# Designing a minibinder against a Rhodococcus HXXEE protein

The target is an HXXEE domain-containing protein from Rhodococcus, possibly a single domain of it.

Target sequence: MPAPSRVVAWGLFASWLVHDLEESATMPATSRVLASRLAESSSPVARALGERVVTTHRESAVAIALMGTLVATAAARGARTGGRDRFFQAVLAGLHGHVLTHLGASVALRGYSTGVVTAVTVVLPYSLWARRQLRTRGVLVEGNGPYAEGVAVLVPAVLGVHGAARLLRRR

Starting binder sequence: VEELRRRLRELKEEVPGEDGDLVAPFAIVAYRPIEAVIEEDAEEDEDDGDDEEEVEELKERAVDIVVFMAKFILAVLKYFDR

Structure prediction before any mutation:
């Protein structure tokens, strides 16, 4: 039985990178729109949040570099195990499922959300193809477990890297 | 960078198995673009002596952040390796 190609495993990193580069390019403008909407709220909590959501291009670049360590680790473990590694499958599932967050954000904004173009055109096709490759070879972990694990890892990671990137601001 | 390598070596000694050897090179590679962003911001300002101290402080903080990211990833791997 031929193992899943290293292309399936390293495709995770490549797809994520293309997607996050779109986010980096668009996040400063998108975050400023959100900040403006929150600043108009009558809620003091919403206004305070609006003061904090603006994201710079530099912050996005740092966040991407830090996340790259995690995603590269997942891809490397996938490559070493023919796709069987549970961390690799969790990150793959999380990336696949997070396309919904971009679509949901676009619905809520009635327009573009940061990263939605590559989420739909790159991440979604890759993740469907990659999971099919794993399923065809009998290594895919079925069910919702990998999605739950992916969310549990990726959400704290994304929030954490953006928070950490803010610690590198010059003032 | 040398301080980052030292701290990652120490981290690898604390973690049995191959996970430390897997994560450390990626962490070192990730530090390069972060360092470049810090230096690029400093080059954009008018030169004065105070920038040199701030740049070094930010680079030390970046080392701390990259090491923390490596620790986070290793903790996650420990869960999946159980």
């Amino acid at each position: 039985m031929p193992a899943p190609s290293r292309v399936v495993a390293w495709g995770l990193f490549a797809s994520w990178l293309v997607h996050d580069l779109e986010e980096s390019a668009t996040m400063p403008a998108t975050s400023r729109v959100l900040a403006s909407r929150l600043a108009e709220s009558s809620s003091p909590v919403a206004r305070a949040l609006g003061e904090r959501v603006v994201t710079t291009h530099r912050e996005s670049a740092v966040a991407i570099a830090l996340m790259g360590t995690l995603v590269a680790t997942a891809a490397a473990r996938g490559a070493r195990t023919g796709g069987r590694d549970r961390f690799f499958q969790a990150v793959l599932a999380g990336l696949h499922g997070h396309v919904l967050t971009h679509l949901g954000a676009s619905v809520a904004l009635r327009g573009y959300s940061t990263g939605v173009v590559t989420a739909v055109t790159v991440v979604l096709p890759y993740s469907l193809w990659a999971r099919r490759q794993l399923r065809t070879r009998g290594v895919l972990v079925e069910g919702n477990g990998p999605y739950a694990e992916g969310v549990a890892v990726l959400v704290p990671a994304v929030l954490g890297v953006h928070g950490a990137a803010r610690l590198l601001r010059r003032r | 960078v040398e301080e980052l390598r030292r701290r990652l070596r120490e981290l690898k000694e604390e973690v049995p198995g191959e996970d430390g050897d897997l994560v450390a090179p990626f962490a070192i590679v990730a530090y390069r673009p972060i360092e470049a962003v810090i230096e690029e911001d400093a080059e954009e300002d008018e030169d004065d002596g105070d920038d040199e101290e701030e740049v070094e402080e930010l680079k030390e903080r970046a080392v701390d952040i990259v090491v923390f990211m490596a620790k986070f990833i290793l903790a996650v791997l420990k869960y999946f390796d159980r």

Every structure and every change in binding described here comes from computation, with nothing measured in the laboratory.

## Nonpolar contacts near target T73 and F87

Round 1 changes the binder from L to A at position 22 and V to G at position 76, and comes out behind in the prediction. Binder L22, in helix 2, lies against target T73, A76 and R77, whereas alanine only grazes T73. In helix 3, glycine gives up valine's contacts with target F87 and V153. Both substitutions remove nonpolar surface, and glycine also tends to loosen helices, so either could be responsible. The parent, meaning the best design so far, remains the starting sequence.

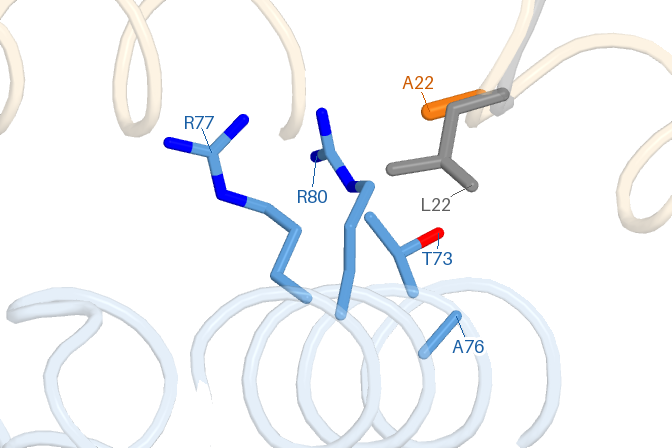
L to A at binder position 22, with the old side chain gray, the new one orange, and target T73, A76, R77 and R80 blue. Dashes in these pictures mark polar contacts in a single prediction; the description keeps to bonds found in a majority of the models.

Round 2 combines V to S at position 23, E to Q at position 54 and F to M at position 80. The prediction puts it behind the parent. Serine loses a marginal contact, and glutamine trades a salt bridge with target R170 for a hydrogen bond. Binder F80 touches target R86, F87, A90, E149 and V153; methionine adds a backbone hydrogen bond to R86 but misses A90 and V153. A flexible chain may fill this site less well than a ring.

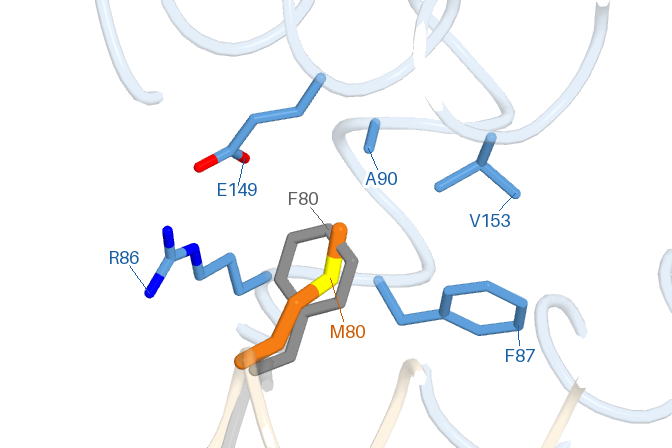
F to M at binder position 80, among target R86, F87, A90, E149 and V153.

In round 3, L to Y at position 22 and F to R at position 80 also come out behind. Tyrosine leaves leucine's patch to hydrogen-bond with target R80. The binder's new arginine forms a salt bridge with target E149, but sits near the like charge of R86 and loses F87, A90 and V153. The new polar bonds apparently do not repay the lost packing.

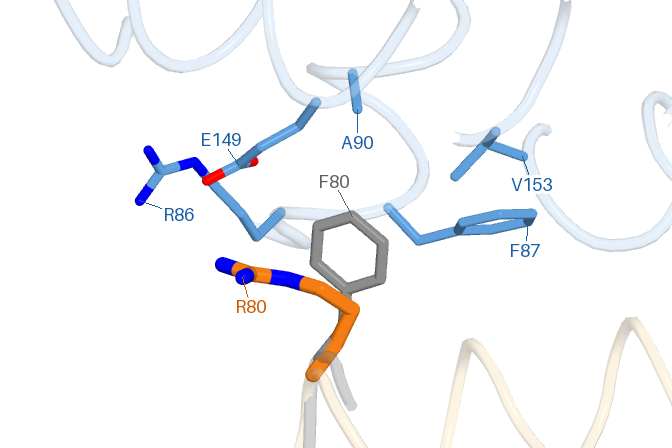
F to R at binder position 80, with target R86, F87, A90, E149 and V153.

Round 4 brings E to D at position 18, A to L at position 30 and L to D at position 77. This variant falls behind in the prediction, although binder D18 gains a salt bridge with target R80 and L30 extends from target A65 to G68 and T69. Binder D77 pairs with target R77 but loses leucine's contact with T73. Stripping water from a charge beside target F87 may be costly, though that effect is not isolated.

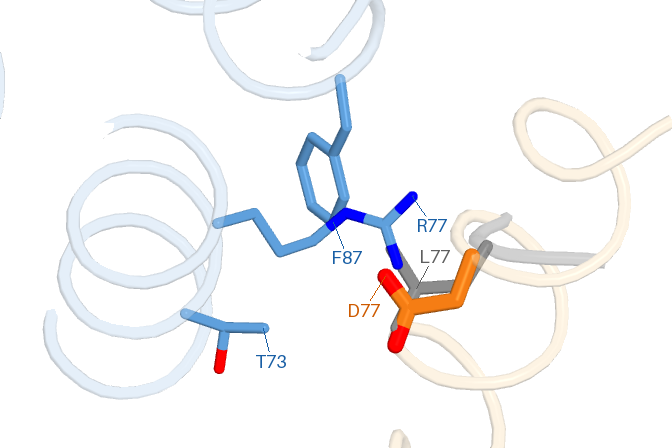
L to D at binder position 77, beside target T73, R77 and F87.

## The target helix from R58 to R77

Round 5 makes F to L at position 26 and I to L at position 34, and comes out about level, so the parent stays. Binder L26 keeps the ring's contacts with target T69, A72 and T73 but falls short of A76. Binder L34 holds target V62 and L66 while exchanging A65 for L168. Both sites stay nonpolar, which plausibly explains the tolerance.

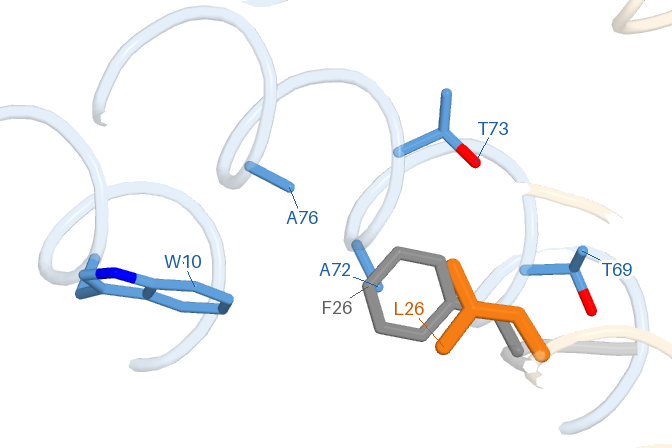
F to L at binder position 26, with target W10, T69, A72, T73 and A76.

Round 6 introduces D to N at position 19, I to T at position 34 and E to R at position 54. It lands far behind in the prediction. No reliable complex is modelled, so only the parent's contacts offer clues. There, binder D19 and E54 pair with target R77 and R170, and I34 covers target V62, A65 and L66. The substitutions neutralize one acid, reverse the other and bring a hydroxyl to a nonpolar patch, any of which could hurt.

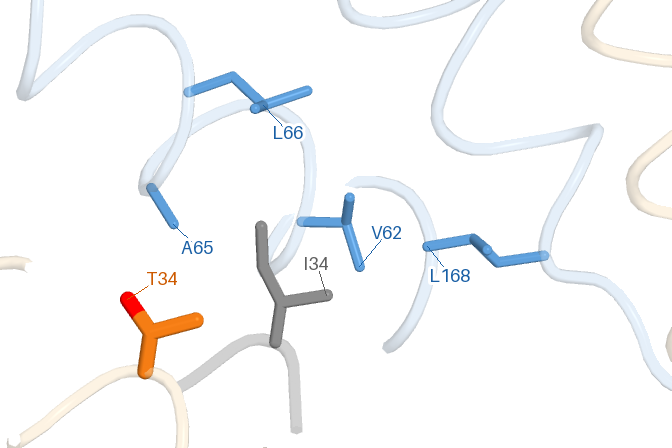
I to T at binder position 34, overlaid on the parent's pose near target V62, A65, L66 and L168.

With D to E at position 19, F to T at position 26 and A to P at position 27, round 7 comes out far behind as well. Again the binder's placement is too uncertain to read. Glutamate keeps the charge that pairs with target R77, but threonine is much smaller than the ring lying across target T69 to A76. Proline lacks a backbone amide hydrogen and may disrupt binder helix 2.

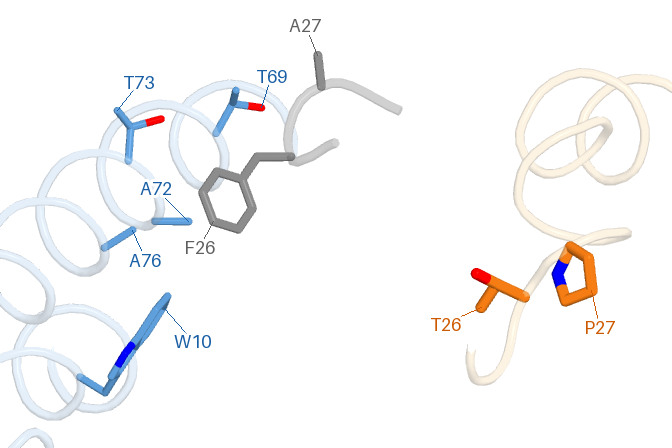
F to T at binder position 26 and A to P at position 27, overlaid on the parent's pose near target W10, T69, A72, T73 and A76.

Round 8 tries A to V at position 30, D to N at position 41 and I to T at position 65, and the prediction places it behind. Valine still meets target A65. Asparagine replaces a salt bridge to target R58 with a hydrogen bond and adds a backbone bond to R170. Binder I65 nestles among target L66, A164, L167 and L168, while threonine retains only L66. The weaker charge pairing and the thinner packing are both plausible costs.

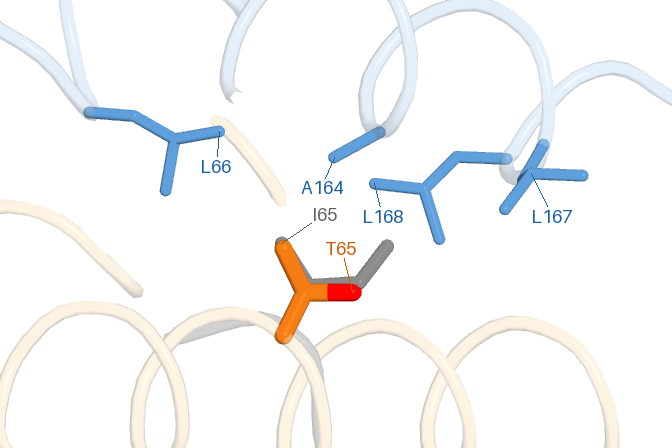
I to T at binder position 65, with target L66, A164, L167 and L168.

Round 9 pairs P to S at position 25 with F to L at position 26. It comes out ahead in the prediction and becomes the parent. Neither residue at binder position 25 makes lasting contact with the target, and L26 again covers target T69, A72 and T73. Binder D19 gains a salt bridge to target R80. Removing proline may steady helix 2, but serine is never tested alone, so the credit belongs to the pair.

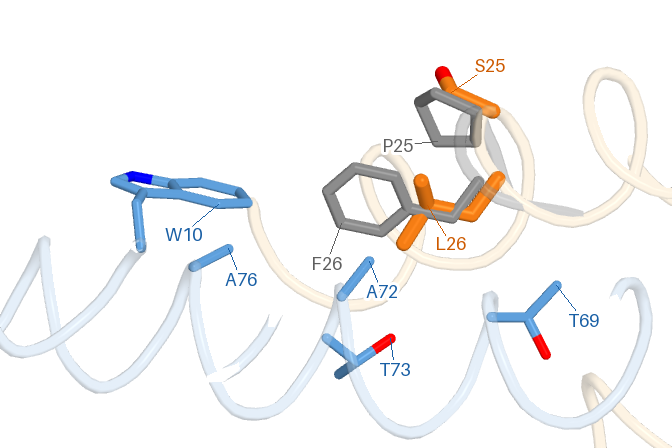
F to L at binder position 26 and P to S at position 25, near target W10, T69, A72, T73 and A76.

## Around target L66 and the flanks of the interface

In round 10, A to S at position 30, V to L at position 37 and M to Q at position 69 finish about level with the new parent and are not kept. Serine still touches target A65, while leucine only brushes target R58, A61 and V62. Glutamine gives up methionine's contacts with target L70 and V161 but hydrogen-bonds to the backbone of L66. That bond may offset the lost packing.

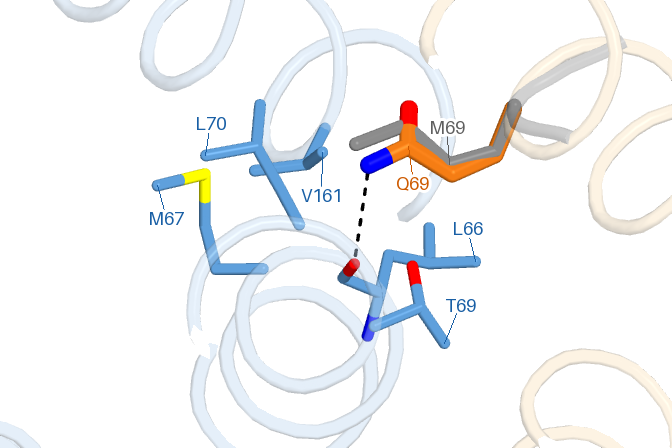
M to Q at binder position 69, with target L66, M67, T69, L70 and V161.

Round 11 changes D to W at position 41, V to I at position 66 and I to Y at position 73, and comes out behind. Tryptophan reaches target L168 and R169 but forfeits the salt bridge with R58. Binder position 66 stays peripheral. Tyrosine hydrogen-bonds to the backbone of target L66 yet loses target T73, while binder I65 and M69 each lose some packing. The larger side chains may be unsettling their neighbors.

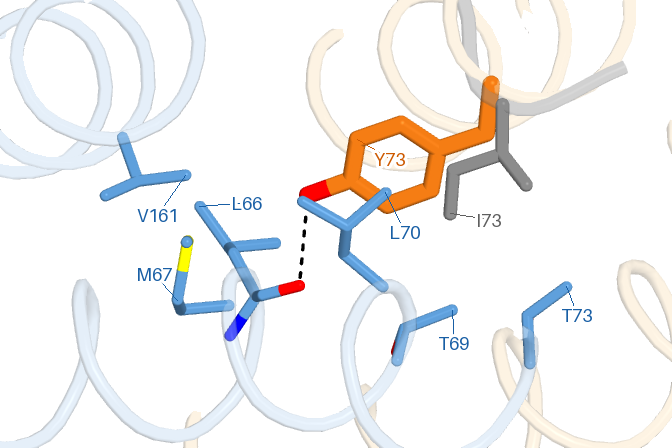
I to Y at binder position 73, with target L66, M67, T69, L70, T73 and V161.

A to I at position 62 and F to M at position 80 leave round 12 behind in the prediction. Isoleucine touches target L168, just as alanine does. Methionine repeats its pattern from round 2, missing target A90 and V153, which strengthens the case for the ring. Binder E40 and E44 also lose salt bridges with target R58, so the cause may be shared.

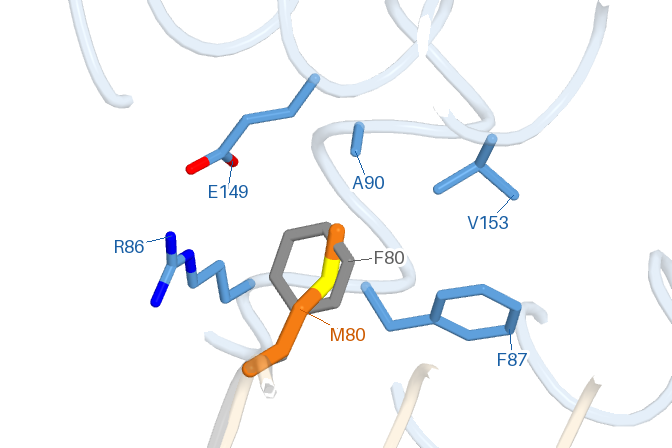
F to M at binder position 80, facing target R86, F87, A90, E149 and V153.

Round 13 makes I to V at position 28 and V to L at position 37. The prediction is essentially unchanged, as is the parent. Binder position 28 has no persistent target contact either way. Leucine at position 37 keeps target R58 and lets go of V62, suggesting that this edge allows some variation in shape.

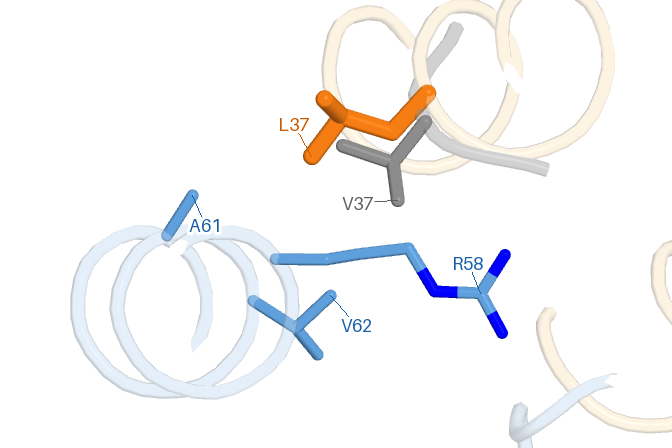
V to L at binder position 37, beside target R58, A61 and V62.

Round 14 takes A to S at position 30 with M to Q at position 69, and is about level too, so neither is adopted. Serine preserves the contact with target A65. Glutamine again exchanges target L70 and V161 for a hydrogen bond to the L66 backbone, which looks like a roughly even trade.

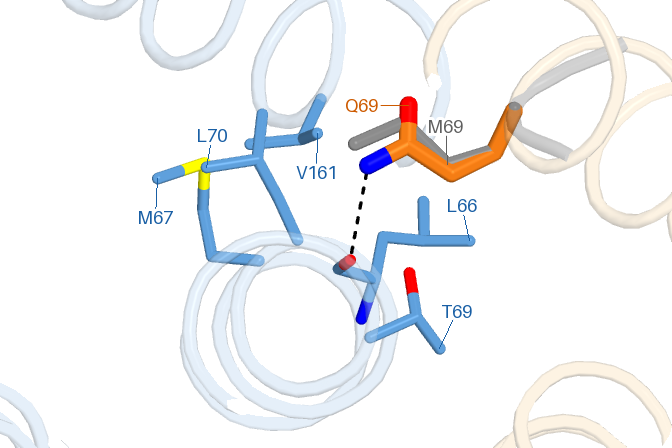
M to Q at binder position 69, near target L66, M67, T69, L70 and V161.

Round 15 joins V to L at position 37, D to A at position 45 and M to Q at position 69. This combination comes out ahead in the prediction and becomes the parent. Leucine rests against target R58, and glutamine now hydrogen-bonds to target T69 as well as the L66 backbone. Alanine gives up a salt bridge with target R170, but it favors helices and may relieve repulsion in a very acidic stretch of the binder. The other two substitutions appear earlier in level variants, which makes alanine a candidate for the gain without establishing it.

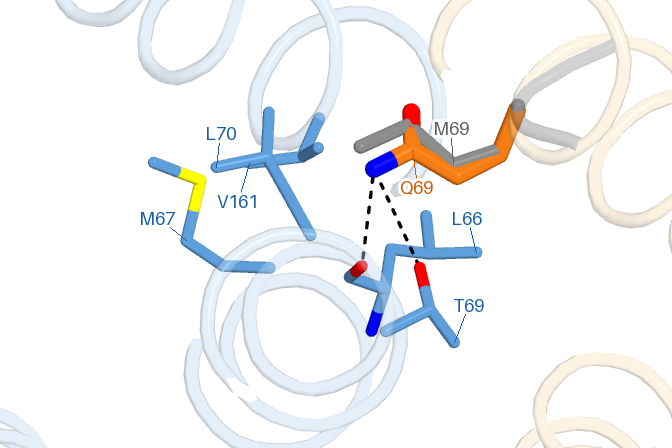
M to Q at binder position 69, alongside target L66, M67, T69, L70 and V161.

## Binder helix 3 against target L168 and F87

Round 16, with D to E at position 50 and I to V at position 65, draws about level in the prediction and is set aside. Neither acid engages the target steadily. Valine keeps target L66 and A164 but loses L168. Since it resembles the threonine of round 8 in shape, nonpolar character may matter more here than length, though the accompanying substitutions differ.

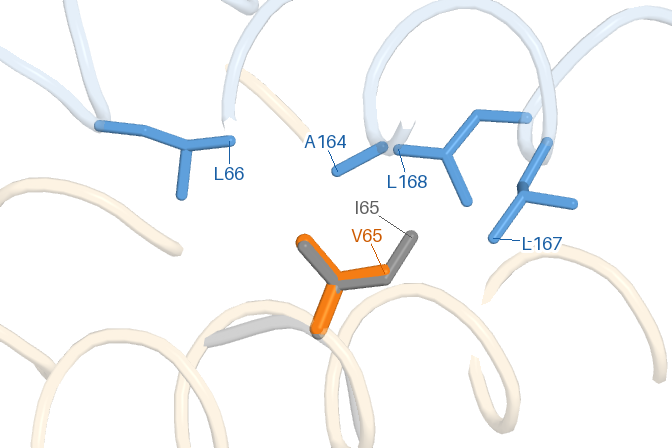
I to V at binder position 65, with target L66, A164, L167 and L168.

Round 17 changes A to R at position 27 and L to Y at position 77, and comes out behind the parent. Arginine loses alanine's faint contact with target T69, while tyrosine keeps leucine's partners, target T73, R77 and F87. These local contacts explain little. However, binder L22, L26 and A30 lose target A76, A72 and A65 respectively, hinting that helix 2 shifts.

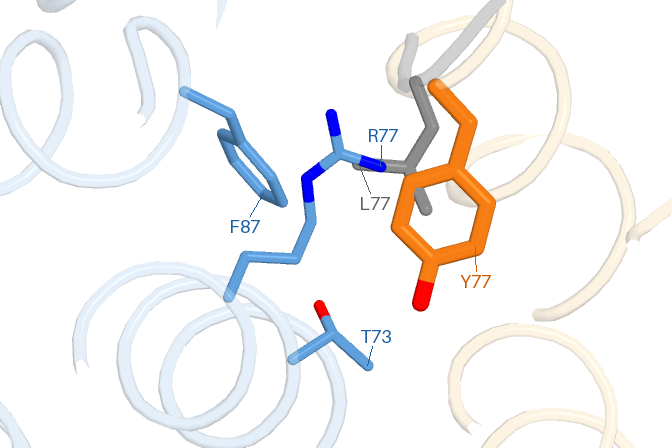
L to Y at binder position 77, against target T73, R77 and F87.

## The interface as a whole

The best design is that of round 15, which comes out ahead of the start in the prediction and has a confidently modelled interface. It carries P to S at position 25, F to L at position 26, V to L at position 37, D to A at position 45 and M to Q at position 69.

Best binder sequence: VEELRRRLRELKEEVPGEDGDLVASLAIVAYRPIEALIEEDAEEAEDDGDDEEEVEELKERAVDIVVFQAKFILAVLKYFDR

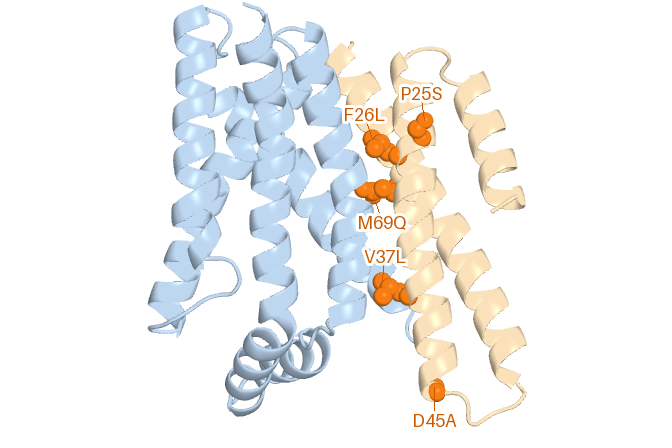
The whole complex, with the target pale blue, the binder pale orange and side chains that differ from the start as orange spheres.

The predictions favor two binder helices presenting a largely nonpolar face. In helix 2, L22, L26 and I34 follow the target from V62 to A76, with a small residue at position 30. In helix 3, they favor isoleucine or valine at position 65, isoleucine at 73, valine at 76, leucine at 77 and phenylalanine at 80, covering target L66, L70, F87 and V153. Position 69 accommodates methionine, or a glutamine that finds hydrogen-bond partners.

Around this face, the predictions favor acids opposite the target's arginines: binder D19 for R77 and R80, D41 for R58, and E54 for R170. The acid at position 45 appears dispensable. Because substitutions always come in groups, the cautions are inferences: avoid removing the charge at positions 19, 41 and 54, putting proline inside helix 2, or replacing the main nonpolar residues with tiny, charged or much bulkier ones.